# Side-chain swaps in a minibinder against a sigma factor

The starting design was a 75-residue minibinder directed at a Sigma-70 family RNA polymerase sigma factor.

Target sequence: MNKKVGESTLYEWLVSYQKLEQEIYYLDWELETYKKELERWCDPEDLGRYTLTKDSKASKLEDIIEDLEKRLAWKMNSIYDLRKLVYSFKGLDQKILVAKYIEGLSLKQIAGEFGHSYGYIRNKHNQILKKIEKSDNDVTIPIDKS

Starting design: MSTAKFFLKDLAERFREERENLSDREIAEEVREPLEFFREMRGDSELVERALAAVPEYADDAEALIEFIEELADE

Structure prediction before any mutation:
Amino acid sequence: MNKKVGESTLYEWLVSYQKLEQEIYYLDWELETYKKELERWCDPEDLGRYTLTKDSKASKLEDIIEDLEKRLAWKMNSIYDLRKLVYSFKGLDQKILVAKYIEGLSLKQIAGEFGHSYGYIRNKHNQILKKIEKSDNDVTIPIDKS
Amino acid sequence: MSTAKFFLKDLAERFREERENLSDREIAEEVREPLEFFREMRGDSELVERALAAVPEYADDAEALIEFIEELADE
């Protein structure tokens, strides 16, 4: 069976959950930084006193902030869809996915925590990944190229 | 412009596309989940709290709920 060339698989997207969460934190910090700078240019007792320059500076910052807000909202939608996929599984399958991809535990740690052998958890995890591959055709995953 | 506005806009667009496949009650339940997620991730947002409060008020009228969310996104 040949897999179509295209966008990231659900598995690749799932593996990136931790990185996506870190990117959301970084965007939050960037936005706060740019919003504080915009406030300075809008304050006539601060940078806003430079009347010939302030409108150009504020306009550029507003464009940057808007782009970052859109990117942040998109990443939040993406991470929500990943969580929805994980929580659509039931029982032990869901617990393994949450522990591994959202909480970042190794399969060995998961086995210990849930009272199962490593071999059993490893095999169960492989079965879950096969289920994910079967459902991959029903989900379009946007790729953030920025 | 806020992240909440863009999030609400995307949410409304998604549920307009799913409108014909879900009942009014199903849409209300499925709209609530991403709003609660936004609150968990970003903390309090006046817009998101107003959208959440509207969910039970429009539970049997998905068109009105989606329109309310669209209006929140546009101010």

None of the structures or effects described here was measured; all are predictions from models.

The binder lay with two helices against a helical face of the target. On helix 1, T3 hydrogen-bonded to target E69, F6 rested against E66, E69 and K70, and F7 covered M76 and N77. On helix 2, E33, P34 and F37 gathered around target Y80, F38 touched M76, and M41 touched I24. Binder R14, E30, E40 and R42 formed salt bridges with target D81, K84, R83 and D28, respectively.

Each trial was compared with the baseline, the best design up to that point. Swap positions always refer to the binder.

## Trial 1: position 1

Modeling suggested that, upon swapping M to S at position 1, the binder retained its affinity. M1, in the N-terminal loop, had only grazed target E69, and serine found no lasting partner. Binder T3 also lost its hydrogen bonds to E69, which hinted that they were dispensable. The baseline stayed unchanged.

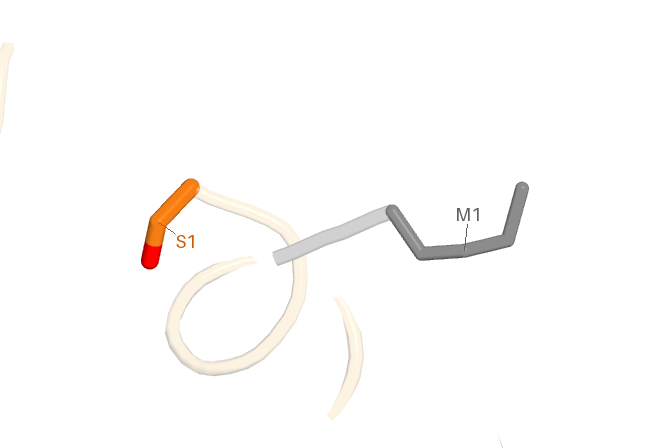
M to S at position 1, with the old binder overlaid on the new pose, old side chain gray, new orange, and no target residue (otherwise blue) near enough to draw. Dashes in these pictures mark polar contacts in a single prediction; the text follows the consensus of the predictions, so the two can differ.

## Trial 2: positions 33 and 34

This mutant carried E to D at position 33 and P to D at position 34; predicted binding diminished. Both original residues had leaned on target Y80, with E33 also hydrogen-bonding to it. The variant could not be placed reliably and was dropped. Shortening one side chain and charging the other may have spoiled the fit around that ring.

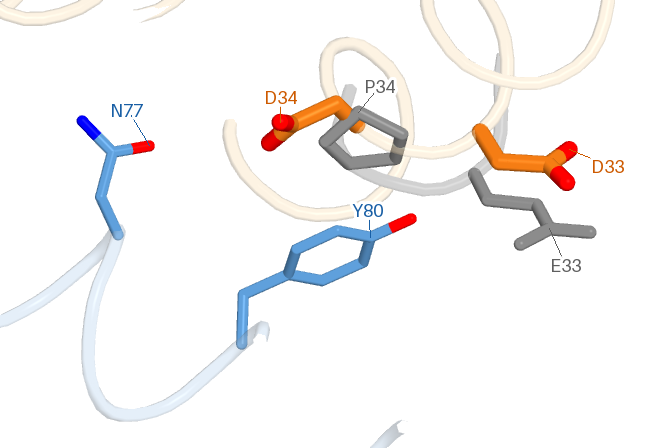
E to D at position 33 and P to D at position 34, with target N77 and Y80.

## Trial 3: positions 6, 37 and 38

With F to K at position 6, F to N at position 37 and F to Q at position 38, engagement with the target likely faded. The rings had covered target E66, E69, K70, M76, I79, Y80 and R83. No dependable binding geometry emerged, plausibly because polar side chains could not replace so much hydrophobic surface. The swaps were discarded.

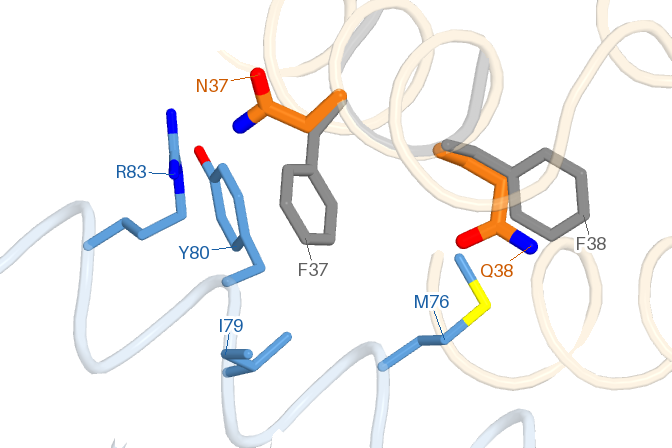
F to N at position 37 and F to Q at position 38, overlaid on the earlier pose, with target M76, I79, Y80 and R83.

## Trial 4: positions 3, 37 and 40

For the binder carrying T to M at position 3, F to I at position 37 and E to Q at position 40, predicted association was disfavored relative to the baseline. The swaps removed the hydroxyl near target E69, the ring beside Y80 and the charge paired with R83. The variant's placement was uncertain, no single cause could be separated, and it was set aside.

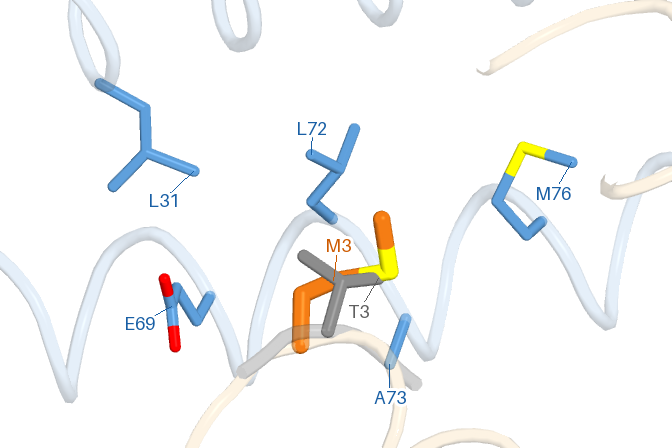
T to M at position 3, with target L31, E69, L72, A73 and M76.

## Trial 5: positions 7 and 42

In the presence of F to H at position 7 and R to K at position 42, modelled binding appeared unaffected. H7 traded the phenyl ring's packing against target M76 and N77 for a hydrogen bond to N77. K42 kept the salt bridge to D28 and the M76 contact, and reached L72, while binder F37 slipped off M76. Gains and losses may have balanced, and the baseline stood.

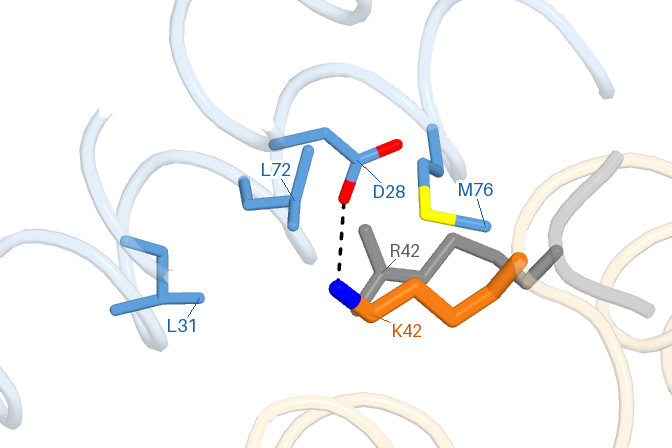
R to K at position 42, with target D28, L31, L72 and M76.

## Trial 6: positions 10 and 38

Modeling suggested that swapping D to R at position 10 and F to M at position 38 left affinity about the same. R10 lay along target W74 and N77, where aspartate had only brushed N77. M38, still hydrophobic, kept the contact with M76. Binder E33 gained a salt bridge to target K84, while F37 left M76. Neither swap was kept.

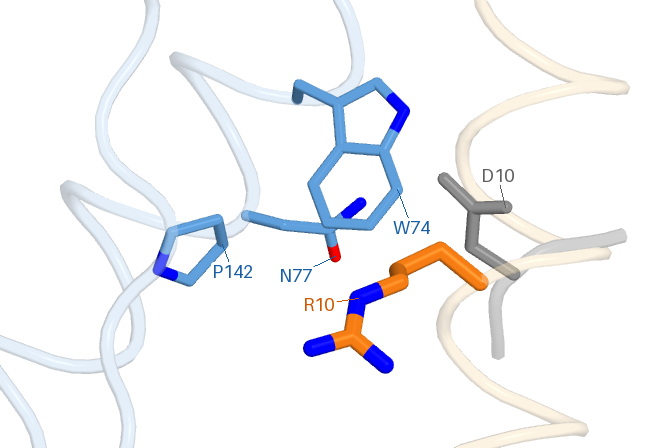
D to R at position 10, with target W74, N77 and P142.

## Trial 7: positions 3 and 6

This mutant combined T to F at position 3 with F to D at position 6; predicted binding weakened. The model could not settle on a bound arrangement. A ring may have crowded threonine's spot against target L72 and A73, while aspartate would have brought negative charge toward E66 and E69. The pair was rejected.

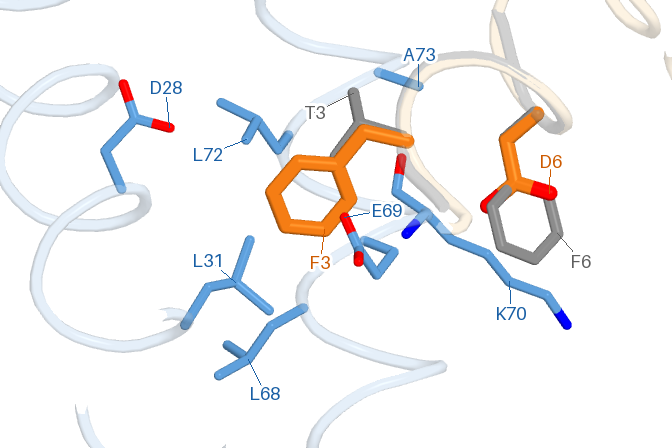
T to F at position 3 and F to D at position 6, overlaid on the earlier pose, with target residues including E69, K70, L72 and A73.

## Trial 8: positions 3 and 34

With T to R at position 3 and P to W at position 34, engagement likely remained steady. The binder, however, adopted a different pose. R3 left the target's E69 patch to hydrogen-bond with T9 and form salt bridges with E12 and E133, while W34 left Y80 for N126 and K130. The tie therefore did not show that these large residues fitted the original site. The baseline was retained.

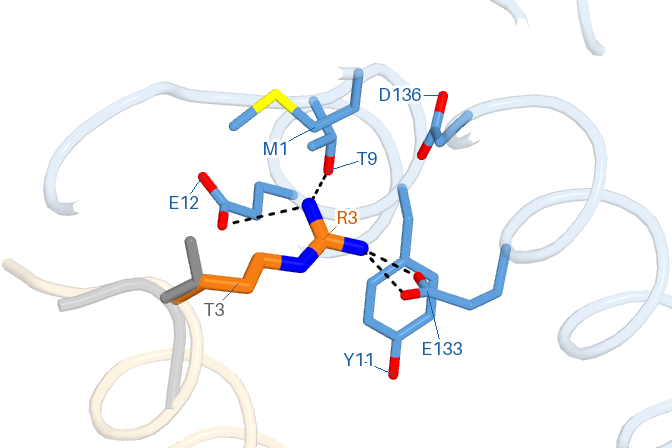
T to R at position 3, with the old binder overlaid on the new pose and target residues including T9, E12 and E133.

## Trial 9: positions 3 and 10

For the binder carrying T to V at position 3 and D to N at position 10, predicted association was favored over the baseline. Valine, shaped like threonine but nonpolar, gave up the hydrogen bonds to target E69 and nestled against E69, L72 and A73. N10 turned a marginal contact with N77 into a hydrogen bond, as paired amides readily do. Either swap could have helped, and both entered the baseline.

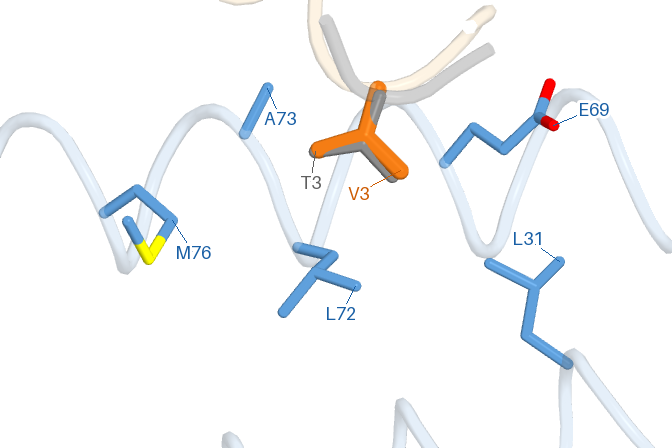
T to V at position 3, with target L31, E69, L72, A73 and M76.

## Trial 10: position 41

In the presence of M to R at position 41, modelled binding appeared enhanced. In the baseline, this helix 2 methionine only skimmed target M76. Arginine laid its long side chain against M76 and formed a salt bridge with E21, the likely source of the gain. R41 was carried forward.

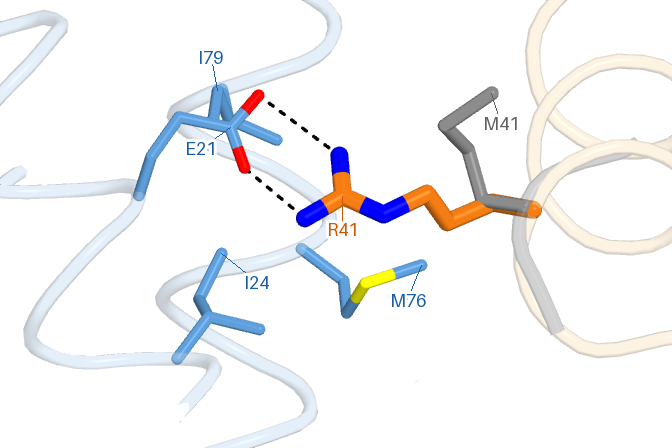
M to R at position 41, with target E21, I24, M76 and I79.

## Trial 11: positions 1 and 7

Modeling suggested that, upon swapping M to S at position 1 and F to Y at position 7, the binder gained affinity. S1 now hydrogen-bonded to target E69, which methionine had hardly reached, and Y7 preserved the ring's packing against M76 and N77. The serine swap had been neutral in trial 1, but on a different baseline, so tyrosine could not take sole credit. Both were kept.

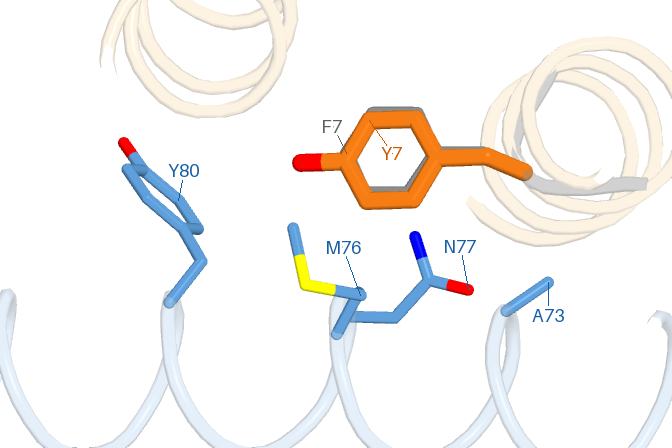
F to Y at position 7, with target A73, M76, N77 and Y80.

## Trial 12: positions 3 and 6

This mutant had V to M at position 3 and F to M at position 6; predicted binding diminished sharply. M3 lost touch with target E69, M6 with E66, and binder F38 with M76, although S2 gained a hydrogen bond to E69. Flexible methionines probably matched this surface less well than a compact valine and a flat ring. The baseline stayed.

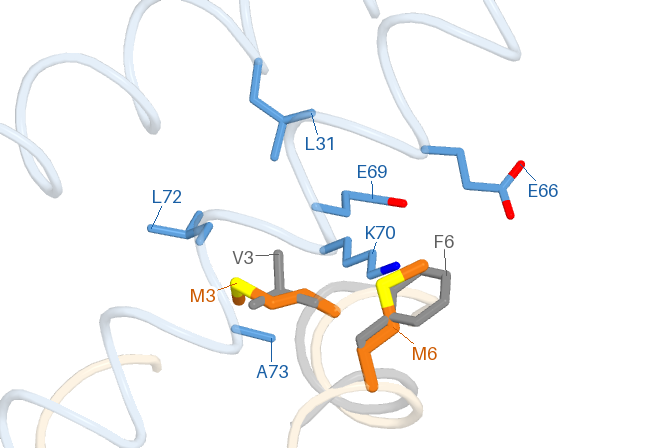
V to M at position 3 and F to M at position 6, with target residues including E66, E69, K70, L72 and A73.

## Trial 13: positions 37 and 41

With F to H at position 37 and R to N at position 41, engagement likely faded a great deal. The smaller, more polar H37 held only target Y80, losing M76, I79 and R83. N41, short and uncharged, lost both the E21 salt bridge and the M76 contact. Both losses plausibly mattered, and the variant was dropped.

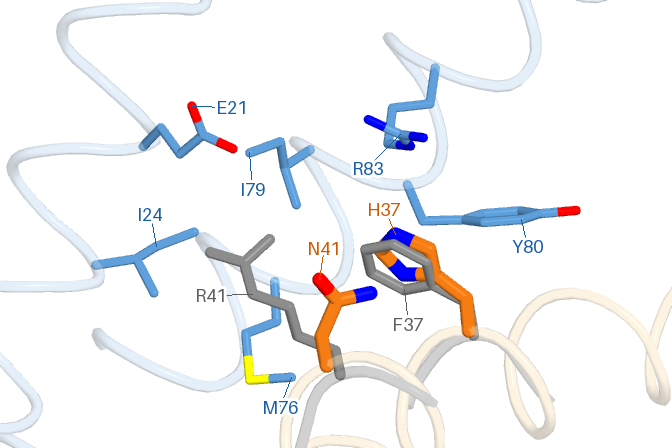
F to H at position 37 and R to N at position 41, with target E21, I24, M76, I79, Y80 and R83.

## Trial 14: position 34

For the binder carrying P to A at position 34, predicted association was on par with the baseline. Alanine sat against target Y80 as proline had, suggesting that a small nonpolar side chain sufficed there. The baseline kept its proline.

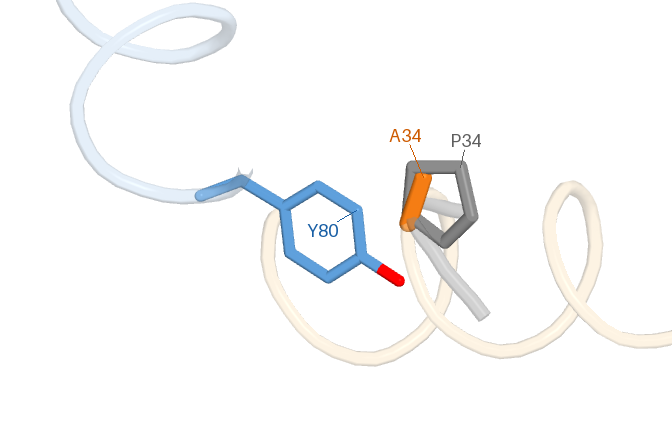
P to A at position 34, with target Y80.

## Trial 15: positions 3 and 10

In the presence of V to F at position 3 and N to F at position 10, modelled binding appeared greatly diminished. F3 extended to target M76, and F10 spread over A73, W74 and N77 but lacked asparagine's hydrogen bond. Binder F6 and Y7 shifted onto A73, leaving E66 and N77 respectively, and R41 left M76. The added bulk may have unseated helix 1 despite the new contacts. Neither swap was kept.

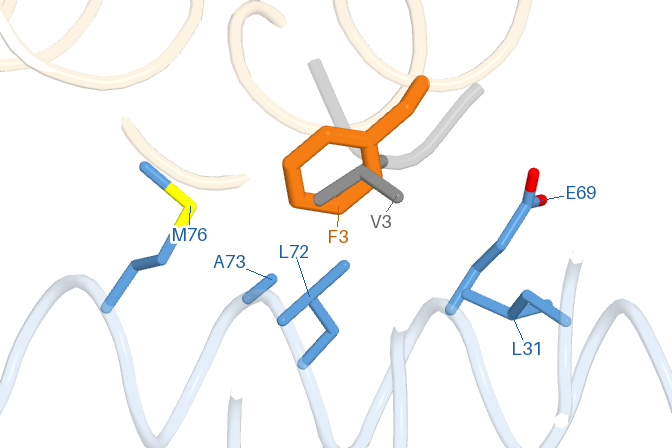
V to F at position 3, with target L31, E69, L72, A73 and M76.

## Trial 16: positions 6 and 41

Modeling suggested that, upon swapping F to M at position 6 and R to N at position 41, the binder lost much of its affinity. M6 again missed target E66, while N41 gave up the E21 salt bridge and scarcely reached M76. Binder F38 also came off M76. Each swap had appeared in an earlier steep loss, but neither had been tried alone. The baseline stood.

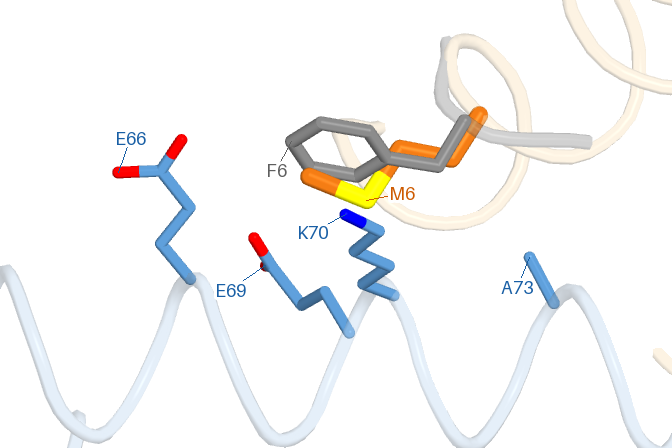
F to M at position 6, with target E66, E69, K70 and A73.

## Trial 17: positions 1, 2 and 42

This mutant carried S to Q at position 1, S to E at position 2 and R to Y at position 42; predicted binding declined. Both serines' hydrogen bonds to target E69 vanished, and E2 set a like charge beside it. Y42 still touched M76 but replaced the D28 salt bridge with a hydrogen bond, and binder F38 lost M76. Poorer charge matching was a plausible cause, and the swaps were discarded.

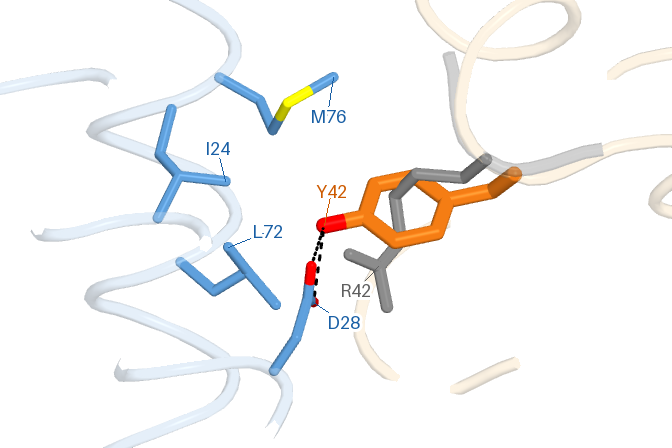
R to Y at position 42, with target I24, D28, L72 and M76.

## Trial 18: positions 14, 31 and 34

With R to K at position 14, V to G at position 31 and P to A at position 34, engagement likely intensified. K14 kept the salt bridge to target D81 and also packed against it. Position 31 had no stable target contact before or after, and A34, neutral alone in trial 14, stayed against Y80. Binder Y7 gained a backbone hydrogen bond to N77, while E30 came near the like-charged D81. These mixed changes did not clearly explain the gain. All three swaps were adopted.

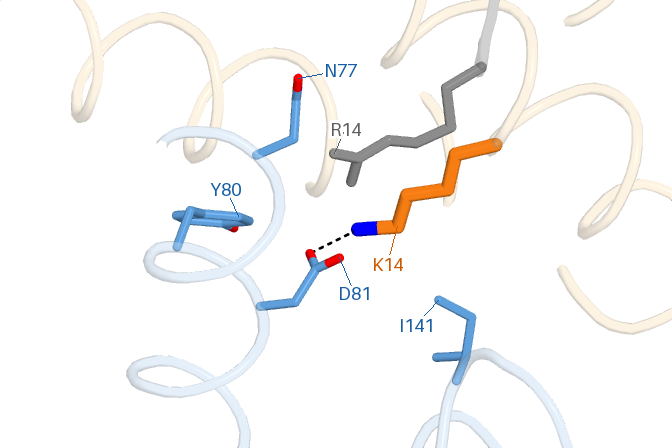
R to K at position 14, with target N77, Y80, D81 and I141.

## The final design

The trial 18 variant was the best overall, with a confidently modelled interface and predicted binding far better than at the start. It carried S1, V3, Y7, N10, K14, G31, A34 and R41.

Final design: SSVAKFYLKNLAEKFREERENLSDREIAEEGREALEFFRERRGDSELVERALAAVPEYADDAEALIEFIEELADE

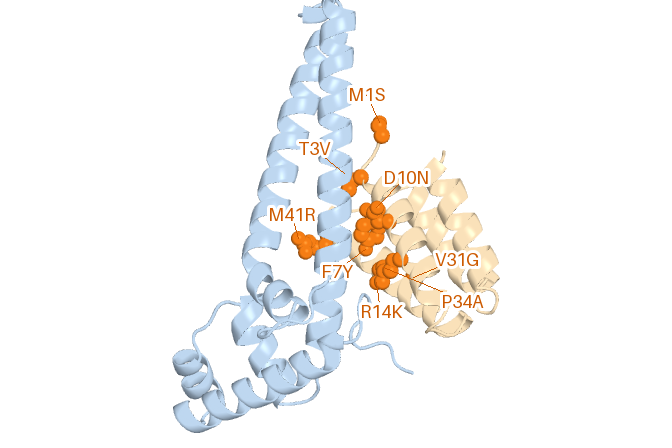
The whole final complex, with the target pale blue, the binder pale orange and side chains that differ from the start as orange spheres.

## What this target wants from a binder

On helix 1, the predictions favored a compact nonpolar residue at position 3 against target L72 and A73, phenylalanine at 6 across E66, E69 and K70, and a ring at 7 over M76 and N77. An amide at 10 suited N77, and a positive charge at 14 suited D81.

On helix 2, they favored glutamate at 33 and a small nonpolar residue at 34 beside target Y80, phenylalanine at 37 across I79, Y80 and R83, and a hydrophobic residue at 38 against M76. Long, positive side chains at 41 and 42 paired with E21 and D28. Arginine at 41 was the only swap predicted to help on its own.

The predictions argued against bulk at position 3, replacing F6 or F37, a short neutral residue at 41, and acidic residues facing target E69 or in place of P34. These cautions all came from combined swaps, so each one's individual cost remained uncertain.